Mutating an antibody Fv against the sporulation protein YabP

A phenylalanine is the most distinctive residue of this site on YabP, a sporulation protein from Bacillales. It sits on a β-strand among acidic residues, with isoleucine, leucine and lysine side chains elsewhere on the same surface.

Target sequence: MVEPNKAKHQELHLLNRKLLDITGVLNVESFDSEEFLLQTELGAMTIRGHNLHIKNLNLEQGLVSIEGTVNSLSYLDPGSNSSSKGLLGKLFR

Starting Fv: VH: EVQLVESGGGLIQPGGSLRLSCAASGLTLENEPLSWVRQAPGKGLEWVSVLLNSDVAQYAGSVKGRFTISRDNSKNTLYLQMNSLRAEDTAVYYCARIRTKRKTFVWGQGTTVTVSS VL: DIQMTQSPSSLSASVGDRVTITCRASQSIRNYLNWYQQKPGKAPKLLIYAASRLESGVPSRFSGSGSGTDFTLTISSLQPEDFATYYCQQLFKVLQITFGPGTKVDIK

Here is the predicted structure of the unmutated complex.
Amino acid sequence: MVEPNKAKHQELHLLNRKLLDITGVLNVESFDSEEFLLQTELGAMTIRGHNLHIKNLNLEQGLVSIEGTVNSLSYLDPGSNSSSKGLLGKLFR
Amino acid sequence: EVQLVESGGGLIQPGGSLRLSCAASGLTLENEPLSWVRQAPGKGLEWVSVLLNSDVAQYAGSVKGRFTISRDNSKNTLYLQMNSLRAEDTAVYYCARIRTKRKTFVWGQGTTVTVSS
Amino acid sequence: DIQMTQSPSSLSASVGDRVTITCRASQSIRNYLNWYQQKPGKAPKLLIYAASRLESGVPSRFSGSGSGTDFTLTISSLQPEDFATYYCQQLFKVLQITFGPGTKVDIK
């Protein structure tokens, strides 16, 4: 079951659907009040919602806090969706 | 039509302070990432600072600790407070709005700061 | 930090010439590179975004190419109004915005 794991640890903490804290963030790719696109150590991630904004940002420590109303969070795995050119193409170009 | 109009430039002695303003029309600045960029006479464009769609800010190393970016949402205005000014801060200062999805700038027309004895 | 270089620093060319300007990033910025034109006394004008996408209202003689670290702006047939300085700009990381040093294009 467990082997030595050299990958970084990532946590997502969502409080009251309003405050989202994320670790292991490498870059904030793009954002507006309805969508965030993040590069993380465990893959690309989208966050969708309303009135979203960056509450805190420390990319040297890989920390992002997003405040607003969170509707969804999705990982994007380029290996499992190799035929898709849309969203994955924007992230890996 | 979106317009960004900078003001507050002028002549100042080294060591002095100056506050630049960037007033926006056709756009509510509260929700926009904003930036200052400067250009010394005869030189290239140099990024100075960014303020995200929040109070999160970052500065170029050459100005960190001396300059402060801020906004006043009630006046729909972006500011750049410049302290401990030096001759090398002499430049035209542009404000800009950042379109984060396209990753492009929308520029103002600039205001000139001259730091000279 | 991501550093940007441009080549050449200046050039002279005749109307009708094909002009090529290059921009290099110190690390991959994928396609998050813009090209600007600036004339004396004016704010920079966006020509190309996302490395190769032409901004609305920009003549089709301008084109951009490249990804990763190496990028090119091409003017297929230089016109008199293209006398200007050209800058590349990267916005790969939201808190690190840098410009290339510029390429001045003089018309003979």

All structures and effects here came from computational prediction, and none was confirmed by experiment. Numbering runs sequentially along each chain and follows no antibody scheme. Each mutant was built on, and compared with, the best design so far, called the reference.

At the start, heavy-chain Pro33, Leu52 and Thr100 and light-chain Val94 gathered around target Phe31. CDR-H2 lay against target His53 and Ile54, while heavy-chain Lys101 and light-chain Arg30 paired with target Asp32 and Glu29, respectively.

Heavy-chain Leu52→Val with light-chain Phe92→Tyr was evaluated first, and helped predicted binding. The shorter valine in CDR-H2 still reached target Phe31 and Ile54. The tyrosine in CDR-L3 kept the backbone hydrogen bond to target Asn27 and now also lay against that residue. Heavy-chain Lys101 gained packing on target Phe31 and Asp32, although CDR-H2 gave up some contacts. Either mutation could have been responsible, and both entered the reference.

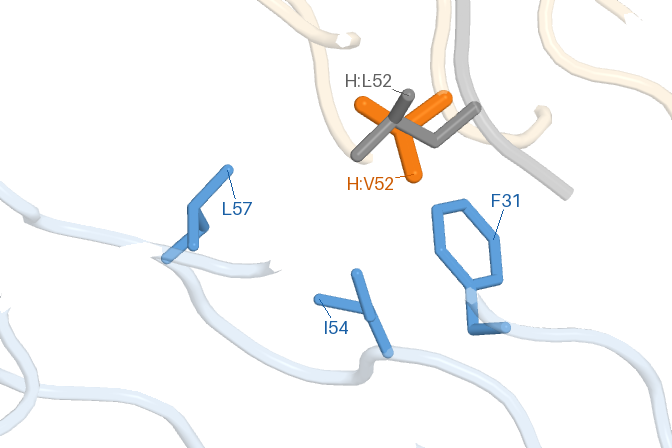
Heavy-chain Leu52→Val beside target Phe31, Ile54 and Leu57, with the old side chain gray, the new one orange and target residues blue. Only one of the repeated predictions is pictured each time, with dashes for its possible hydrogen bonds; the text counts only contacts that most of the models share.

With heavy-chain Lys101→Arg and light-chain Tyr32→Arg, binding was expected to decrease. The CDR-H3 arginine kept the salt bridges to target Asp32 and Glu35 but left Phe31. The CDR-L1 arginine swapped tyrosine's hydrogen bond and packing on target Glu29 for a salt bridge. Extra charge pairing may not have repaid the lost packing.

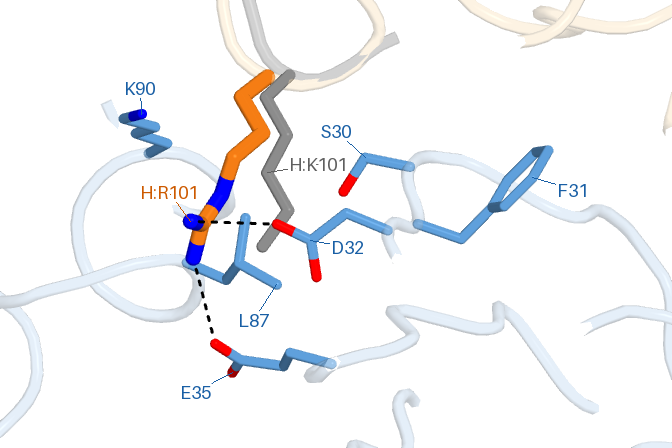
Heavy-chain Lys101→Arg with target Phe31, Asp32 and Glu35.

Between the reference and light-chain Leu95→Asn, the better predicted binder was the reference, by far. This CDR-L3 leucine had come to rest on target Val28 and Phe31, whereas asparagine touched Leu57 instead. A polar amide probably made a poor cover for that hydrophobic patch.

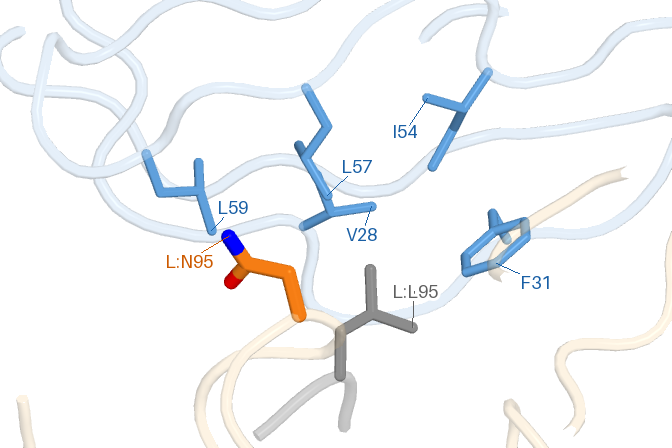
Light-chain Leu95→Asn among target Val28, Phe31 and Leu57.

Once heavy-chain Thr100→Phe and light-chain Asn31→Asp were introduced, the Fv became a much weaker binder in the model. Phenylalanine in CDR-H3 still contacted target Ser30 and Phe31 but, lacking a hydroxyl, lost the hydrogen bond to the Phe31 backbone. The aspartate formed a salt bridge with target Arg93, which also ended up near the like-charged light-chain Arg53. Either change may have been costly.

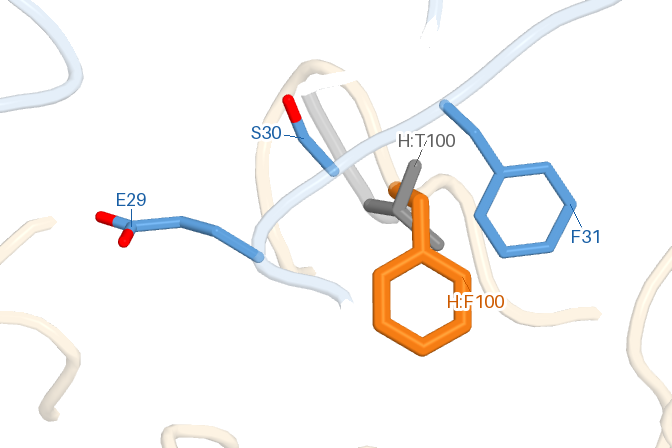
Heavy-chain Thr100→Phe next to target Glu29, Ser30 and Phe31.

Heavy-chain Thr100→Arg was tried with light-chain Val94→Thr, and predicted binding dropped sharply. Arginine lay against target Asp32, abandoning threonine's packing and hydrogen bond, and neighbouring heavy-chain Lys101 lost its salt bridge to target Glu35. The new light-chain threonine reached target Phe31, but the disruption in CDR-H3 may have mattered more.

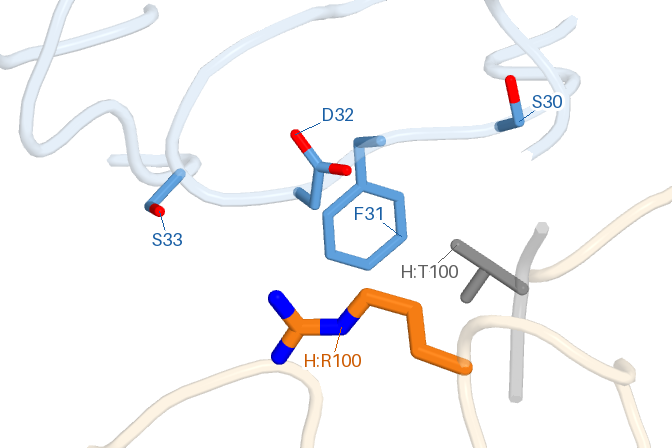
Heavy-chain Thr100→Arg near target Ser30, Phe31 and Asp32.

Heavy-chain Val52→Ile and Lys103→Pro, evaluated with light-chain Arg30→Lys and Tyr92→Phe, hurt predicted binding. Isoleucine held target Ile54 but not Phe31, and proline could not donate lysine's hydrogen bond to the target Glu29 backbone. The light-chain lysine kept the Glu29 salt bridge, and the phenylalanine's packing moved from target Asn27 to Glu29. The whole Fv also shifted, obscuring any single cause.

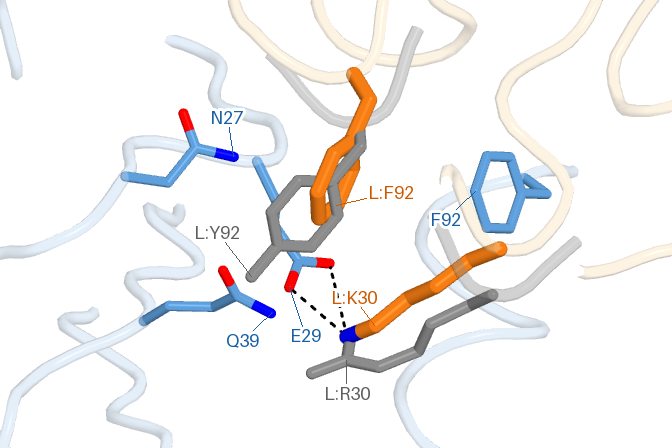
Light-chain Tyr92→Phe and Arg30→Lys with target Asn27, Glu29 and Gln39.

For heavy-chain Asn53→Ser alone, binding was expected to increase. Both side chains hydrogen-bonded to the backbone of target Ile54, so the difference seemed to lie nearby: heavy-chain Asp55 gained packing and a salt bridge with target Lys55, despite approaching the like-charged Glu67. The smaller serine may have let CDR-H2 settle better against the strand. It was carried into the reference.

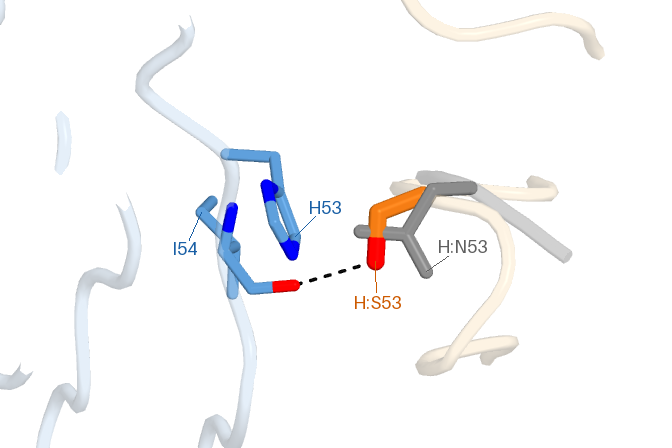
Heavy-chain Asn53→Ser beside target His53 and Ile54.

Of the reference and a mutant combining heavy-chain Asp55→Asn and Lys101→His with light-chain Arg30→Lys and Tyr92→Ala, the prediction favored the reference. Neutral asparagine lost hold of target Lys55. Histidine hydrogen-bonded to target Ser30 and Asp32 in place of the Asp32 and Glu35 salt bridges, and the light-chain lysine only grazed target Glu29. Alanine kept the backbone bond to target Asn27. Lost charge pairing was a plausible cause, though the binding orientation moved too.

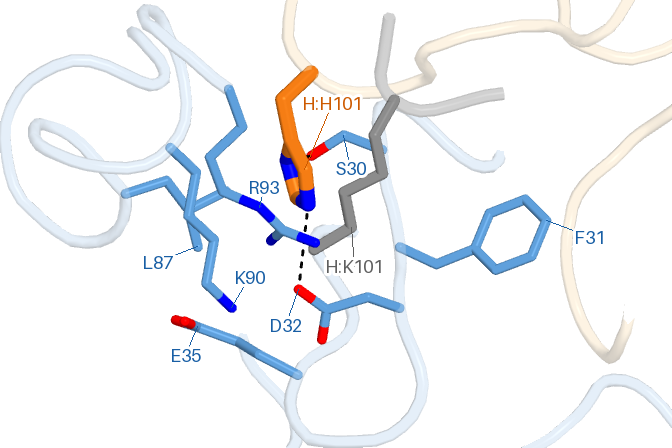
Heavy-chain Lys101→His with target Ser30, Phe31, Asp32, Glu35 and Lys90.

Introducing heavy-chain Asn31→Phe and Thr100→Ala with light-chain Tyr92→Glu and Leu95→Tyr made a far weaker predicted binder. Phenylalanine found target Ser33, and glutamate preserved the backbone bond to target Asn27. Alanine, however, lost the hydrogen bond to target Phe31, and the bulky tyrosine left Val28 and Phe31 for Leu57. Disturbing Phe31 from both chains probably contributed.

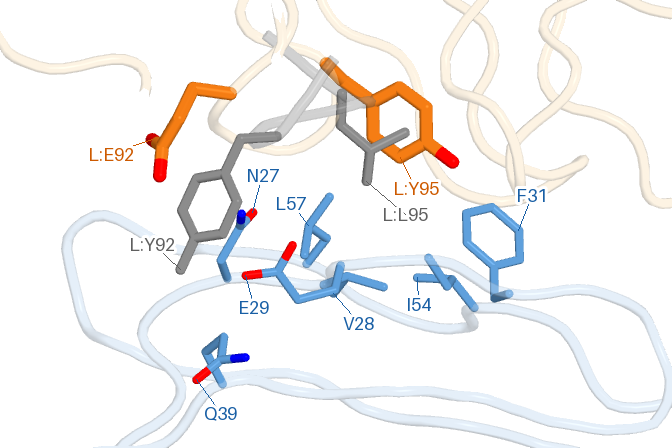
Light-chain Leu95→Tyr and Tyr92→Glu with target Asn27, Val28, Phe31 and Leu57.

Heavy-chain Glu30→Ser and Ser53→Thr were tried with light-chain Arg30→Lys and Tyr92→Phe, and modelled binding fell steeply. Heavy-chain position 30 stayed out of contact, while both new light-chain residues lay against target Glu29. Threonine touched target Ile54 without serine's hydrogen bond, and heavy-chain Asp55 parted from target Lys55. That suggested little room at heavy-chain position 53, though the mutation was not isolated.

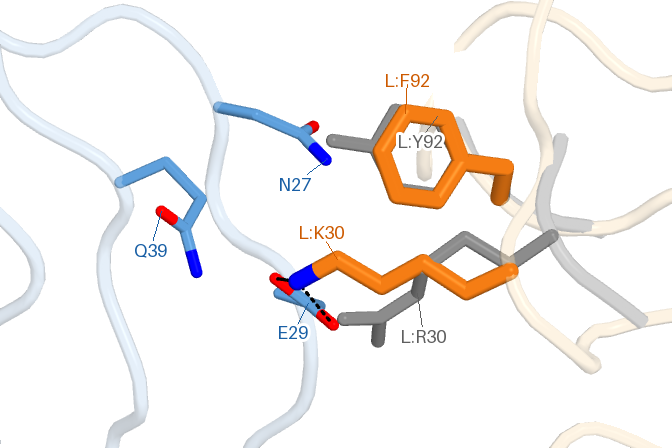
Light-chain Tyr92→Phe and Arg30→Lys near target Asn27, Glu29 and Gln39.

Heavy-chain Pro33→Val, evaluated alone, hurt predicted binding. Both residues contacted target Phe31 from CDR-H1, but heavy-chain Asp55 and Val56 lost packing on target Lys55 and Ile54. Proline's rigidity may have helped position the neighbouring loop.

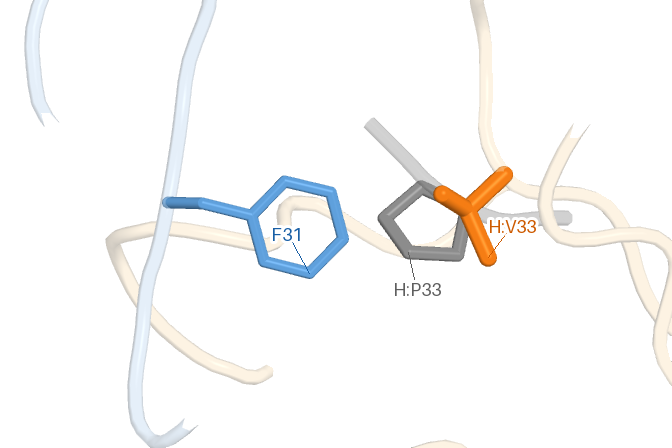
Heavy-chain Pro33→Val against target Phe31.

With heavy-chain Thr100→Ser, binding was expected to decrease greatly. Serine retained the hydrogen bond and packing with target Phe31 but lost Ser30, and heavy-chain Lys101 lost its salt bridge to target Asp32. A hydroxyl alone therefore seemed insufficient, and threonine's methyl group may have filled space and steadied CDR-H3.

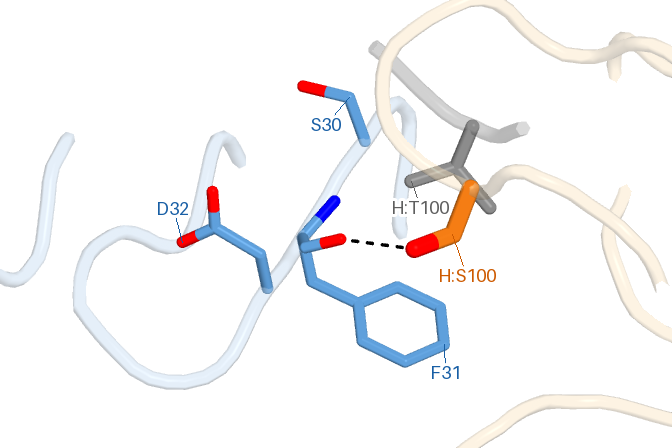
Heavy-chain Thr100→Ser beside target Ser30, Phe31 and Asp32.

Between light-chain Val94→Ile and the reference, the reference was the better predicted binder. Valine had only brushed target Val28 and Glu29, while isoleucine reached Phe31. Heavy-chain Lys101 came off that ring and heavy-chain Val56 off target Ile54, so the new contact may have come at the expense of existing ones.

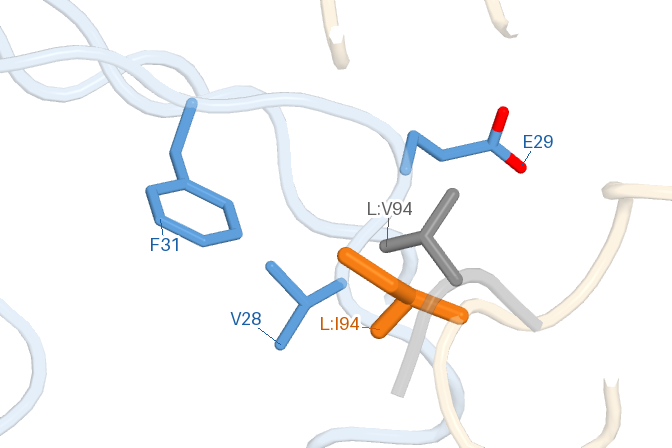
Light-chain Val94→Ile with target Val28, Glu29 and Phe31.

Once heavy-chain Asn31→Gln and light-chain Lys93→Leu were in place, predicted binding weakened. Glutamine skimmed target Phe31 and Ser33, and leucine sat more firmly on target Asn27 than lysine had. The likelier cost was indirect, as light-chain Leu95 moved from target Val28 and Phe31 to Leu57.

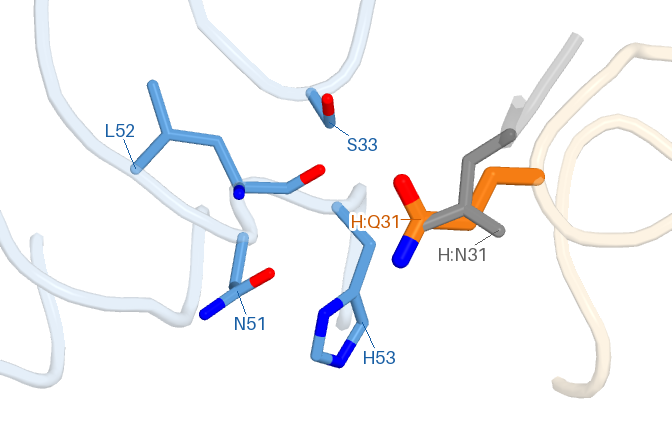
Heavy-chain Asn31→Gln near target Ser33 and His53.

Heavy-chain Gln58→Met was tried with heavy-chain Thr100→Gln, and binding dropped in the model. Methionine lost a marginal contact with target Leu57. Glutamine at position 100 touched target Phe31 but lacked the backbone hydrogen bond and Ser30 packing, and light-chain Leu95 again slid away. A longer polar side chain apparently could not stand in for threonine.

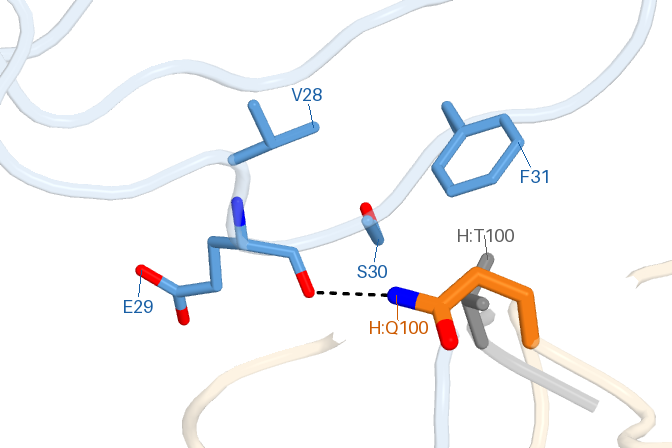
Heavy-chain Thr100→Gln alongside target Glu29, Ser30 and Phe31.

Light-chain Arg30→Lys, Asn31→Gln, Tyr32→Lys and Lys93→Gln, evaluated together, helped predicted binding. The salt bridge and hydrogen bond from CDR-L1 to target Glu29 disappeared, and the new residues made at most glancing contacts, which did not explain the gain. It may have arisen in CDR-H2, where heavy-chain Val52 reached target Leu57, heavy-chain Ser53 packed against target Ile54, and heavy-chain Asp55 hydrogen-bonded to target His53. The whole set joined the reference.

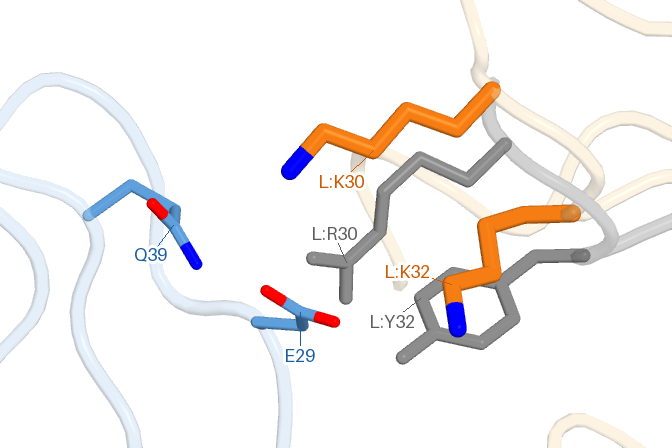
Light-chain Tyr32→Lys and Arg30→Lys with target Glu29 and Gln39.

With heavy-chain Val52→Ile and Ser53→Asn plus light-chain Tyr92→Phe and Gln93→Lys, binding was expected to decrease sharply. Isoleucine traded target Leu57 for Phe31, and asparagine kept its hydrogen bond but lost packing on target His53 and Ile54. Both light-chain residues contacted target Asn27. Heavy-chain Asp55 lost its grip on target His53 and Lys55, again suggesting that larger side chains unsettled CDR-H2.

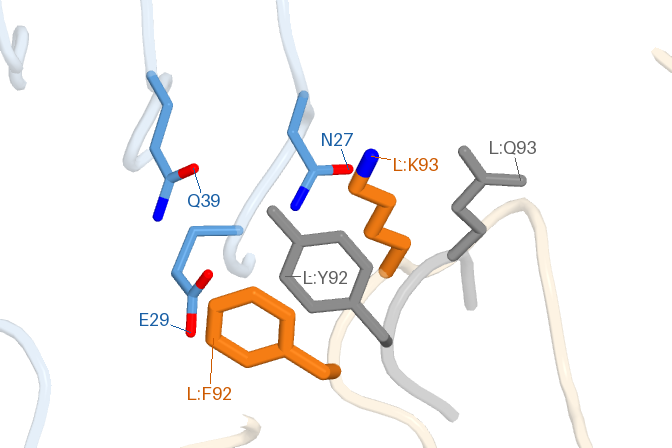
Light-chain Tyr92→Phe and Gln93→Lys near target Asn27 and Glu29.

The best design overall carried heavy-chain Leu52→Val and Asn53→Ser with light-chain Arg30→Lys, Asn31→Gln, Tyr32→Lys, Phe92→Tyr and Lys93→Gln. It was predicted to bind far better than the starting Fv, with a confidently modelled interface.

Final Fv: VH: EVQLVESGGGLIQPGGSLRLSCAASGLTLENEPLSWVRQAPGKGLEWVSVLVSSDVAQYAGSVKGRFTISRDNSKNTLYLQMNSLRAEDTAVYYCARIRTKRKTFVWGQGTTVTVSS VL: DIQMTQSPSSLSASVGDRVTITCRASQSIKQKLNWYQQKPGKAPKLLIYAASRLESGVPSRFSGSGSGTDFTLTISSLQPEDFATYYCQQLYQVLQITFGPGTKVDIK

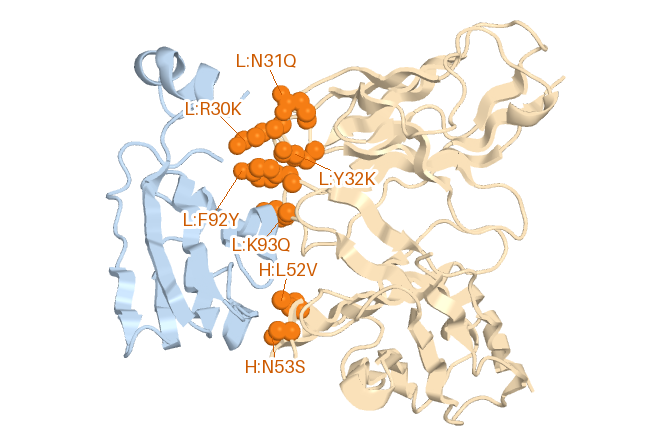
The final complex, with the target pale blue, the Fv pale orange and side chains that differ from the start as orange spheres.

The predictions favored surrounding target Phe31 with heavy-chain Pro33, heavy-chain Thr100 and light-chain Leu95. The threonine seemed to need both its hydroxyl and its compact branched shape, and the leucine its aliphatic surface. Along target His53 to Leu57, they favored small residues at heavy-chain positions 52 and 53, with serine bonding to the target backbone and heavy-chain Asp55 facing target Lys55. The best design also kept heavy-chain Lys101 paired with target Asp32 and Glu35, heavy-chain Lys103 bonded to the target Glu29 backbone, and the backbone of light-chain Tyr92 bonded to target Asn27. A salt bridge to target Glu29 appeared dispensable.

The changes to avoid, by these predictions, were replacing heavy-chain Thr100 or Pro33, enlarging heavy-chain Ser53 or light-chain Val94, and putting a polar or bulky residue in place of light-chain Leu95.